The starting design was a 72-residue minibinder that rested two helices and a loop against its target, a 2'-5' RNA ligase family protein from Bacteroidota.

Target: MARKRYYIACIPKEPLYNQIFEEQRYLQTAYGLKAMFNSPPHITLHRPFEWEEHKEDVLMQMLGSFKLNAPIDLKLNGYDGFPKRVFYIRVAPCDILNETYFMLRSHVRINLGLTNEFSNAYGFKPHITLAFRDLKPRQYDAIITEFANKVFAATFHVNELSLLKHHTVWTSIYTFGNPNTHSL

Starting design: DDDDDVTPEELLAYMKWRGVSIDDIPEAELLRRAKAFIEQADDLGVLGDRGLSEAELDRLADEFAAFLKRQR

A model of the two together, with the target as the first chain:
């Protein structure tokens, strides 16, 4: 049976989605970068994993039993980078998001048999990638210089999580975790 | 001419950026943890736009694990 790749993320809603997407398009126009377009704008909560495609309904059912305790308001604050490989929008520290990460990791491990191989081995550093995989060191240096005095400030409202599936690019195929879904 | 070889120093910097302490890794687990960390970094695109082969991953994991042992 075919195995496909999936990951779980927070995807911003409009107008924030387009605000971030336009930052990415600027980098494409100015620097020729395009690897970030293989996904929508997002914060990753669970790294990519494989699953049998014919059991995709089981995956969705088990994820659908996961609920956020409450909606989360994340502060986006400026730009940062991991030299000279990743350029991103900063996410301010948020204990509720960290708790959500651990709850989701536990839920996925228990109900789907998926593991984040070490309980704390990889850390959790939420961020919104603007450039990564195809970013060259000279481009990184130029971008850091250009963006040194630019500001980005927004609130990222999270009331659901997205399951993304890879075909040619990553697309959201299922949303879940809304704390109010049982009221409907 | 675009040799973007990943060094153990870069991998340690990324590990610290993620908030992972090298002092918390038991000696007996260094190789396994190093390999898993490199796999995650590659999957996230941190190591460039080409993927690592299994042979490259094993070689880099051995090198990184030995490097981490020396840092402690």
């Amino acid at each position: 049976m075919a195995r496909k790749r999936y990951y779980i993320a927070c995807i911003p809603k409009e107008p924030l989605y387009n605000q971030i997407f336009e930052e990415q398009r600027y980098l494409q126009t100015a620097y020729g970068l395009k690897a970030m377009f293989n996904s929508p704008p997002h914060i990753t909560l669970h790294r990519p994993f494989e699953w049998e495609e014919h059991k995709e309904d089981v995956l969705m059912q088990m994820l659908g039993s996961f609920k956020l305790n409450a909606p989360i308001d994340l502060k986006l604050n400026g730009y940062d980078g991991f030299p000279k490989r990743v350029f991103y929008i900063r996410v301010a520290p948020c204990d509720i998001l960290n708790e959500t990460y651990f709850m989701l990791r536990s839920h996925v491990r228990i109900n789907l048999g998926l593991t984040n191989e070490f309980s704390n081995a990889y850390g959790f550093k939420p961020h919104i990638t603007l450039a990564f995989r195809d970013l060259k060191p000279r481009q990184y240096d130029a971008i850091i210089t250009e963006f040194a005095n630019k500001v980005f400030a927004a609130t990222f409202h999270v009331n659901e999580l997205s399951l993304l599936k890879h075909h040619t690019v990553w697309t959201s195929i299922y949303t879940f975790g809304n704390p109010n879904t049982h009221s409907l | 001419d675009d040799d973007d070889d990943v060094t153990p120093e870069e991998l340690l910097a990324y590990m610290k950026w993620r908030g992972v302490s090298i002092d918390d890794i038991p000696e007996a687990e260094l190789l396994r943890r190093a390999k898993a960390f490199i796999e995650q970094a590659d999957d996230l695109g941190v190591l460039g736009d080409r993927g690592l082969s299994e042979a490259e991953l094993d070689r880099l994991a051995d090198e990184f694990a030995a490097f981490l042992k020396r840092q402690r």

The binder's first helix leaned on the target's F82, Y88 and K125, its second reached F118 and Y122, and the following loop ran past R85 and R133. Every structure and outcome here was a computed prediction, with nothing measured at the bench. Each candidate made swaps in the parent sequence, meaning the best binder so far, and was compared with it.

The first candidate, D5P, replaced a loop aspartate that grazed the target's R85. It scored below the parent sequence and had no reliable pose. So faint a contact explained little, though proline may have constrained the loop.

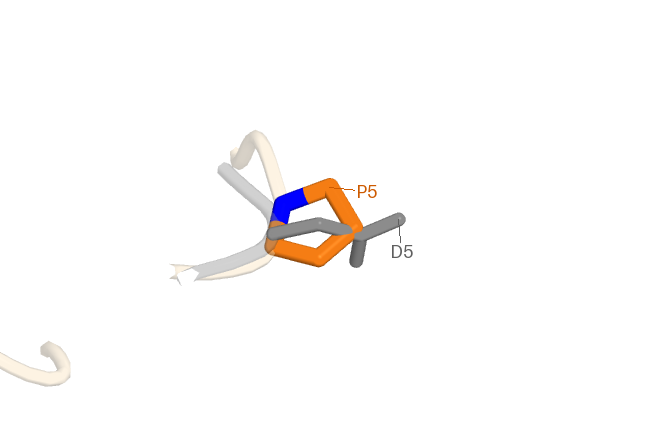
D5P overlaid on the parent pose with no target residue near enough to draw; close-ups show old side chains gray, new ones orange and target residues blue. Each close-up shows one of several predicted models, with close polar atoms joined by dashes; a bond that most other predictions lack is treated as absent in the text.

Next came R18M, R33F and L44E. R18 had hydrogen-bonded to the target backbone at Y122 and G123, while R33 brushed the target's A121 and L44 its F132 and R133. This candidate came out far ahead in the prediction and became the parent sequence. M18 packed on the target's F118, F33 on F118 and Y122, and E44 hydrogen-bonded to H127. Salt bridges also formed from binder E39 and D42 to target R47 and R133. Greasy side chains probably suited the aromatic patch, but no swap could be credited alone.

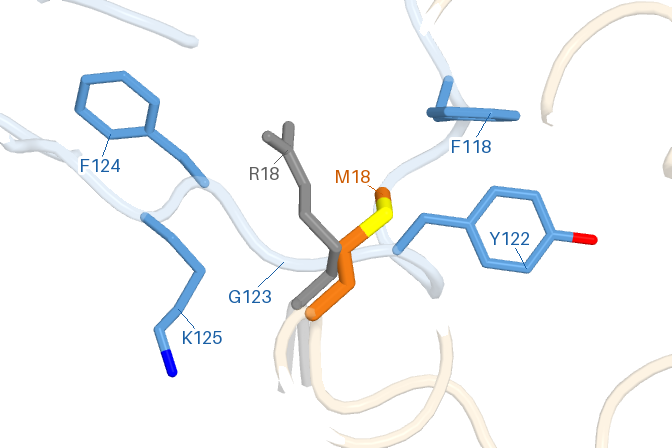
R18M beside target F118, Y122, G123, F124 and K125.

Y14R, F33L and D42N altered residues touching the target's F82, its F118 and Y122, and its R133, respectively. The trio scored far below the parent sequence. R14 still met F82, but L33 had no lasting contact, and neutral N42 kept a backbone hydrogen bond while losing the salt bridge. Either loss could have mattered.

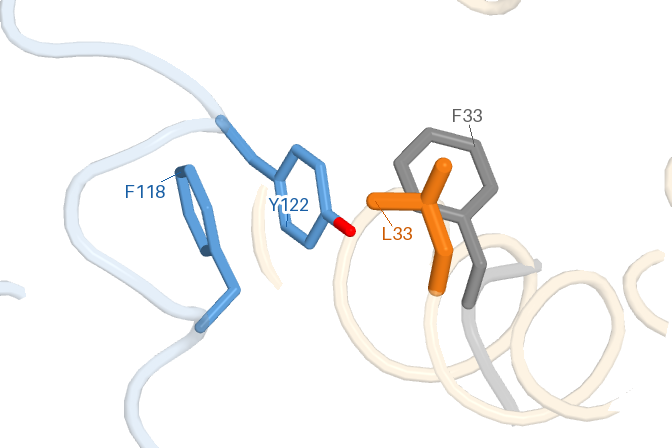
F33L with target F118 and Y122.

M18E put an acid in place of the methionine lying against the target's F118. It fell far behind in the prediction. E18 only skimmed target residues G123 to K125, and binder D4 lost its bonds to target R85 and K136. A carboxylate may have been costly to shield from water here.

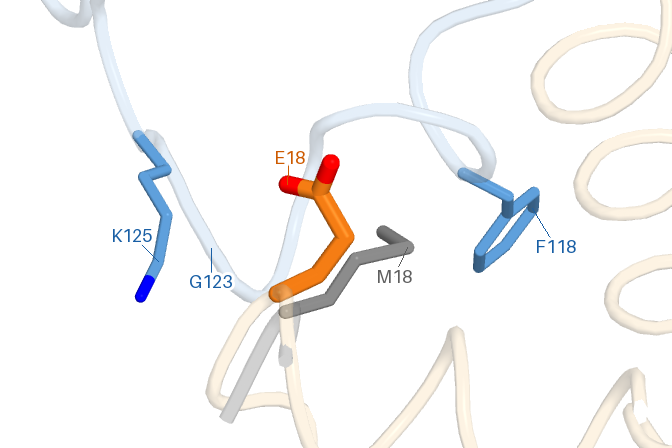
M18E near target F118, G123 and K125.

E44D shortened the glutamate hydrogen-bonded to the target's H127. The candidate landed far below the parent sequence, with no dependable pose. Since the charge was unchanged, shorter reach or aspartate's poorer fit in a helix was the likely cause.

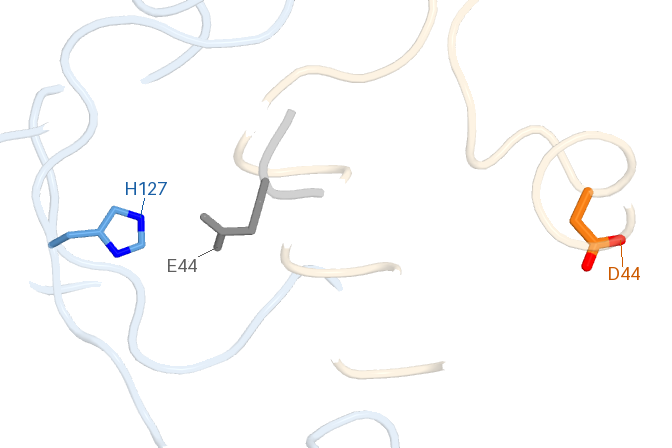
E44D overlaid on the parent pose, with target H127.

I25S, A36R and D49E came together. I25 had brushed the target's Y122, A36 had packed on its F118, and D49 had lain along its R133 and D134. The prediction put them far behind. R36 still touched F118 and E49 kept the backbone bond to R133, but S25 lost touch, and the binder's E39 and D42 salt bridges vanished. A bulky arginine may have crowded the interface.

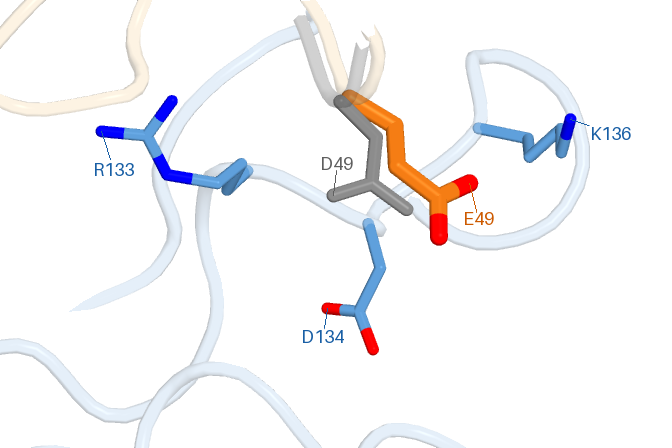
D49E with target R133, D134 and K136.

Another candidate combined D5E, Y14D and G48N. D5 had a backbone hydrogen bond to the target's R85, Y14 covered its F82, and G48 lightly touched R85 and R133. It scored far below the parent sequence and yielded no trustworthy pose. Placing an acid against a phenyl ring was one plausible cause, and losing glycine's flexibility another.

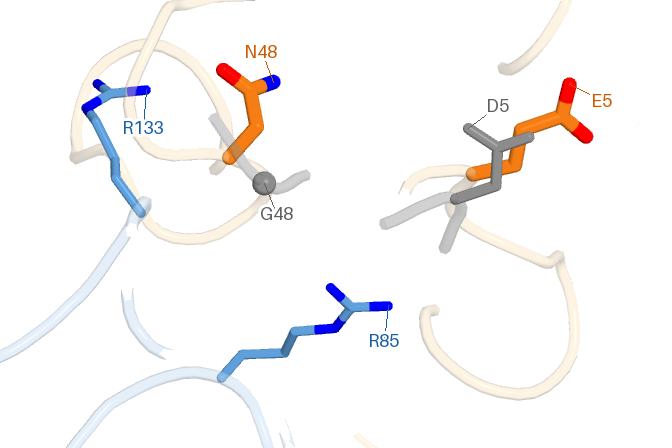
D5E and G48N overlaid on the parent pose, with target R85 and R133.

E10Q, W17Y and E39R changed two acids paired with the target's R85 and R47, plus the tryptophan nestled among its F82, Y88 and K125. The result came out behind in the prediction. Y17 kept much of that foothold and added hydrogen bonds to target D80 and G81, but Q10 made no steady contact and R39 faced the likewise positive R47. Repulsion may have contributed.

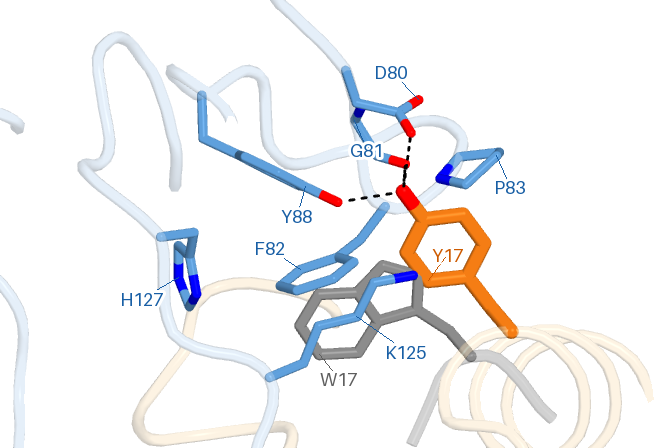
W17Y among target D80, G81, F82, P83, Y88, K125 and H127.

D43A trimmed an aspartate that paired with the target's R47, touched its P48 and made a backbone hydrogen bond to R133. It scored below the parent sequence. Alanine retained only the P48 contact, suggesting that this arginine-rich surface favored an acid.

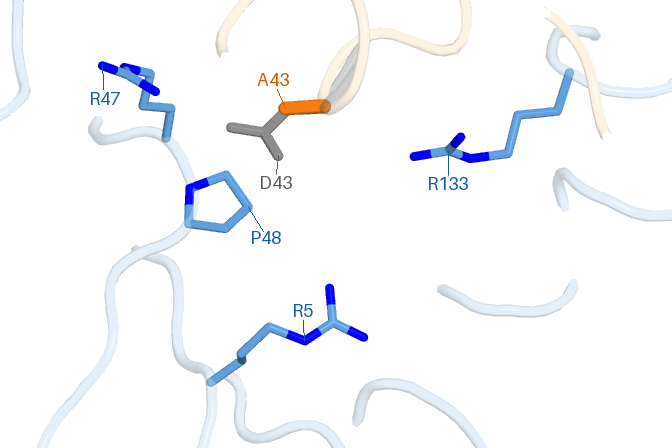
D43A with target R5, R47, P48 and R133.

W17G, F33Y and G45D touched three sites: the tryptophan on the target's F82, Y88 and K125, the phenylalanine on its F118 and Y122, and a glycine bonded backbone to backbone with its R133. This candidate finished far behind in the prediction, without a credible pose. Removing tryptophan's broad ring seemed the likeliest culprit, though the swaps were not separated.

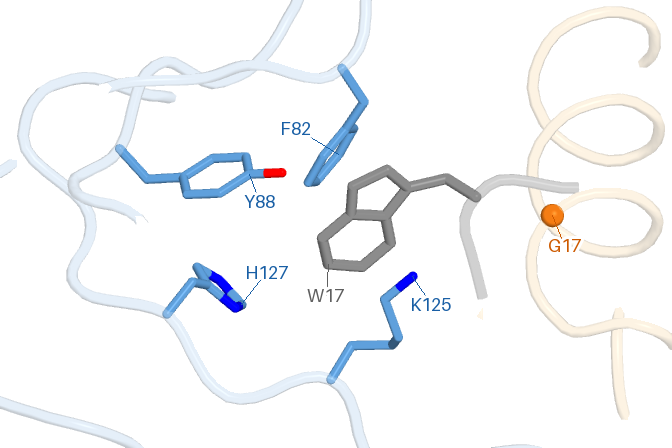
W17G overlaid on the parent pose, with target F82, Y88, K125 and H127.

D4W replaced an aspartate with a backbone hydrogen bond to the target's R85 and a salt bridge to its K136. It scored below the parent sequence. W4 settled against target K84, R85 and P137, but that packing apparently did not repay the lost polar bonds.

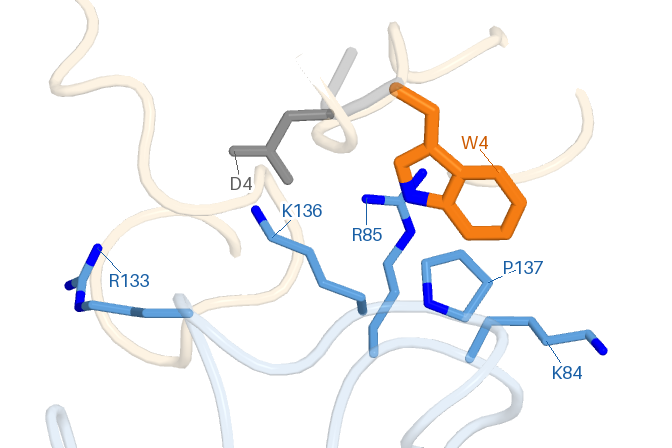
D4W with target K84, R85, R133, K136 and P137.

M18L exchanged the methionine on the target's F118 for another hydrophobic residue. It scored about level with the parent sequence, which was kept. L18 merely brushed target G123 and K125. Touching F118 from here thus seemed dispensable, pointing to charge as glutamate's earlier problem.

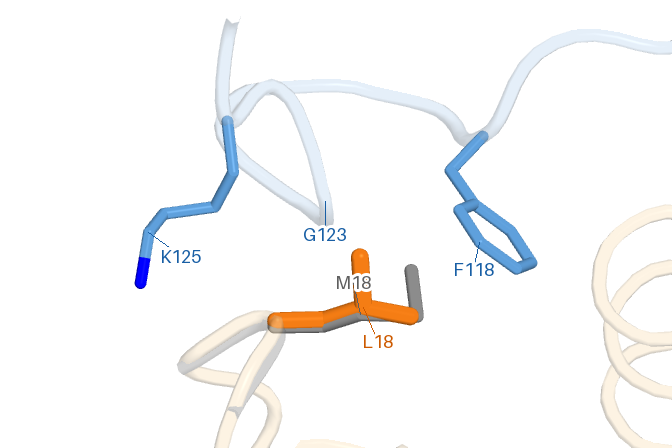
M18L near target F118, G123 and K125.

D5E, Y14I and F33I revisited the backbone bond to the target's R85 and the rings resting on its F82 and on F118 and Y122. The combination came out behind in the prediction. E5 and I14 preserved their contacts, but I33 reached only Y122, and binder E39 and Q40 let go of target R47. Isoleucine perhaps covered the aromatic surfaces less well.

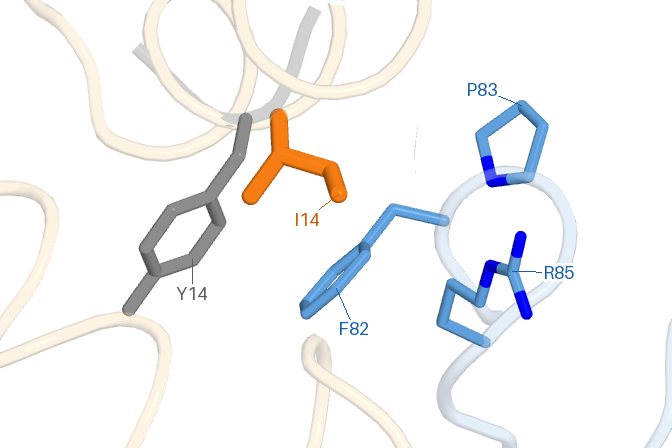
Y14I with target F82, P83 and R85.

E10W substituted tryptophan for the glutamate salt-bridged to the target's R85. It scored above the parent sequence and took its place. W10 packed on target F82 and R85 and hydrogen-bonded to the P83 backbone. The pose shifted: binder D2 took over D4's bonds, D5 paired with R85, and M18 left the target's F118. The ring probably added useful packing while a nearby acid still satisfied the arginine.

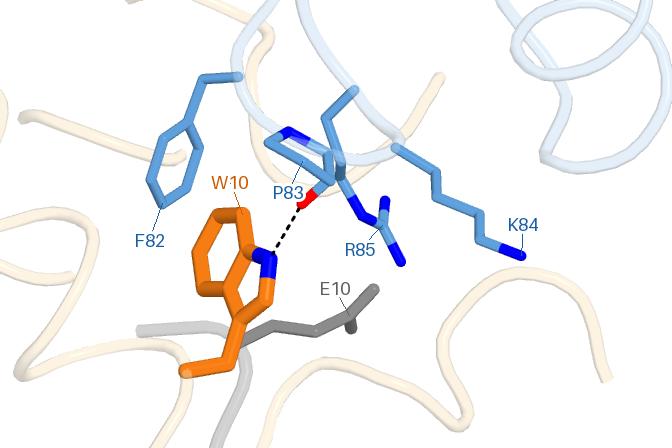
E10W with target F82, P83, K84 and R85.

D2Y, V20S and F37L were made on this new parent sequence. D2 had bonded to the target's R85 and K136, V20 had packed on its A121 and Y122, and F37 on Y122. The candidate trailed in the prediction. Y2 kept only the backbone bond to R85, S20 hydrogen-bonded to the target backbone at A121 and G123, and L37 fell out of contact. The new bonds seemingly could not offset the lost salt bridge and packing.

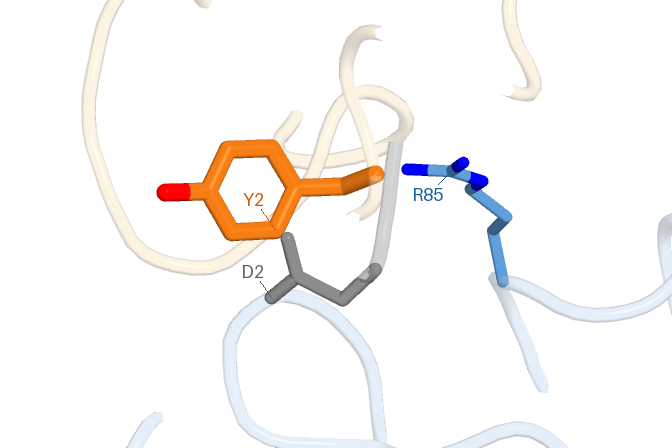
D2Y with target R85, the earlier binder overlaid on the new pose.

A13V, E44R and L47Q changed an alanine against the target's F82, a glutamate now only grazing its R47, P48, F132 and R133, and a leucine with a backbone hydrogen bond to its R85. They scored far below the parent sequence, and no convincing pose emerged. Adding an arginine among arginines may have hurt, as may valine's extra bulk.

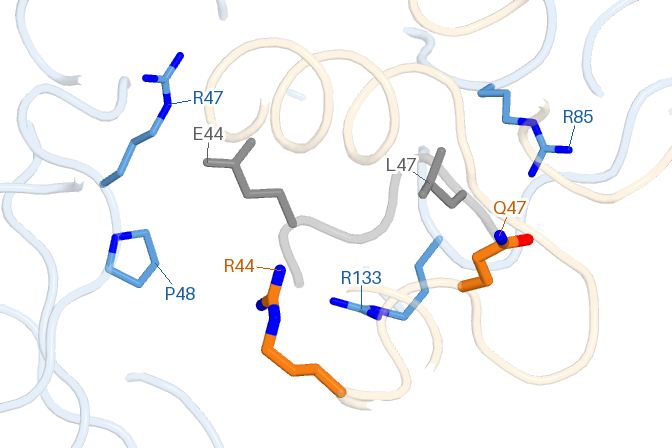
E44R and L47Q overlaid on the parent pose, with target R47, P48, R85 and R133.

The best design overall carried R18M, R33F, L44E and E10W. It came out far ahead of the start in the prediction, with a confidently modelled interface.

Final design: DDDDDVTPEWLLAYMKWMGVSIDDIPEAELLRFAKAFIEQADDEGVLGDRGLSEAELDRLADEFAAFLKRQR

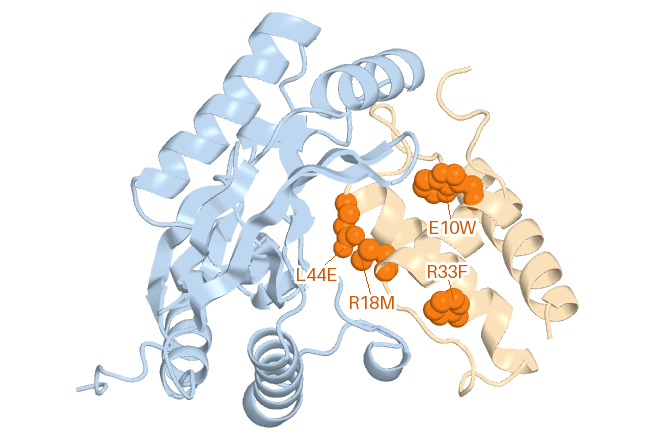
The final complex, with the target pale blue, the binder pale orange and changed side chains as orange spheres.

For this target, the predictions favored covering two aromatic patches. Binder W10, Y14 and W17 gathered around the target's F82 alongside the small A13, with W17 also reaching Y88 and K125. Binder V20, F33, A36 and F37 covered the target's F118 and Y122. Position 18 accepted methionine or leucine.

Around those patches, the predictions favored acids: binder D2, D3 and D5 near target R85 and K136, D43 near target R5 and R47, and glutamate over aspartate at binder position 44. The loop's G45, L47 and D49 supplied hydrogen bonds through their backbone. The clearest swaps to avoid were an acid at 18, a shorter acid at 44, proline at 5 and the loss of aspartate at 4 or 43. Shrinking the binder's aromatic rings or placing arginine near the target's R47 also looked unfavorable, though that evidence came only from combined swaps.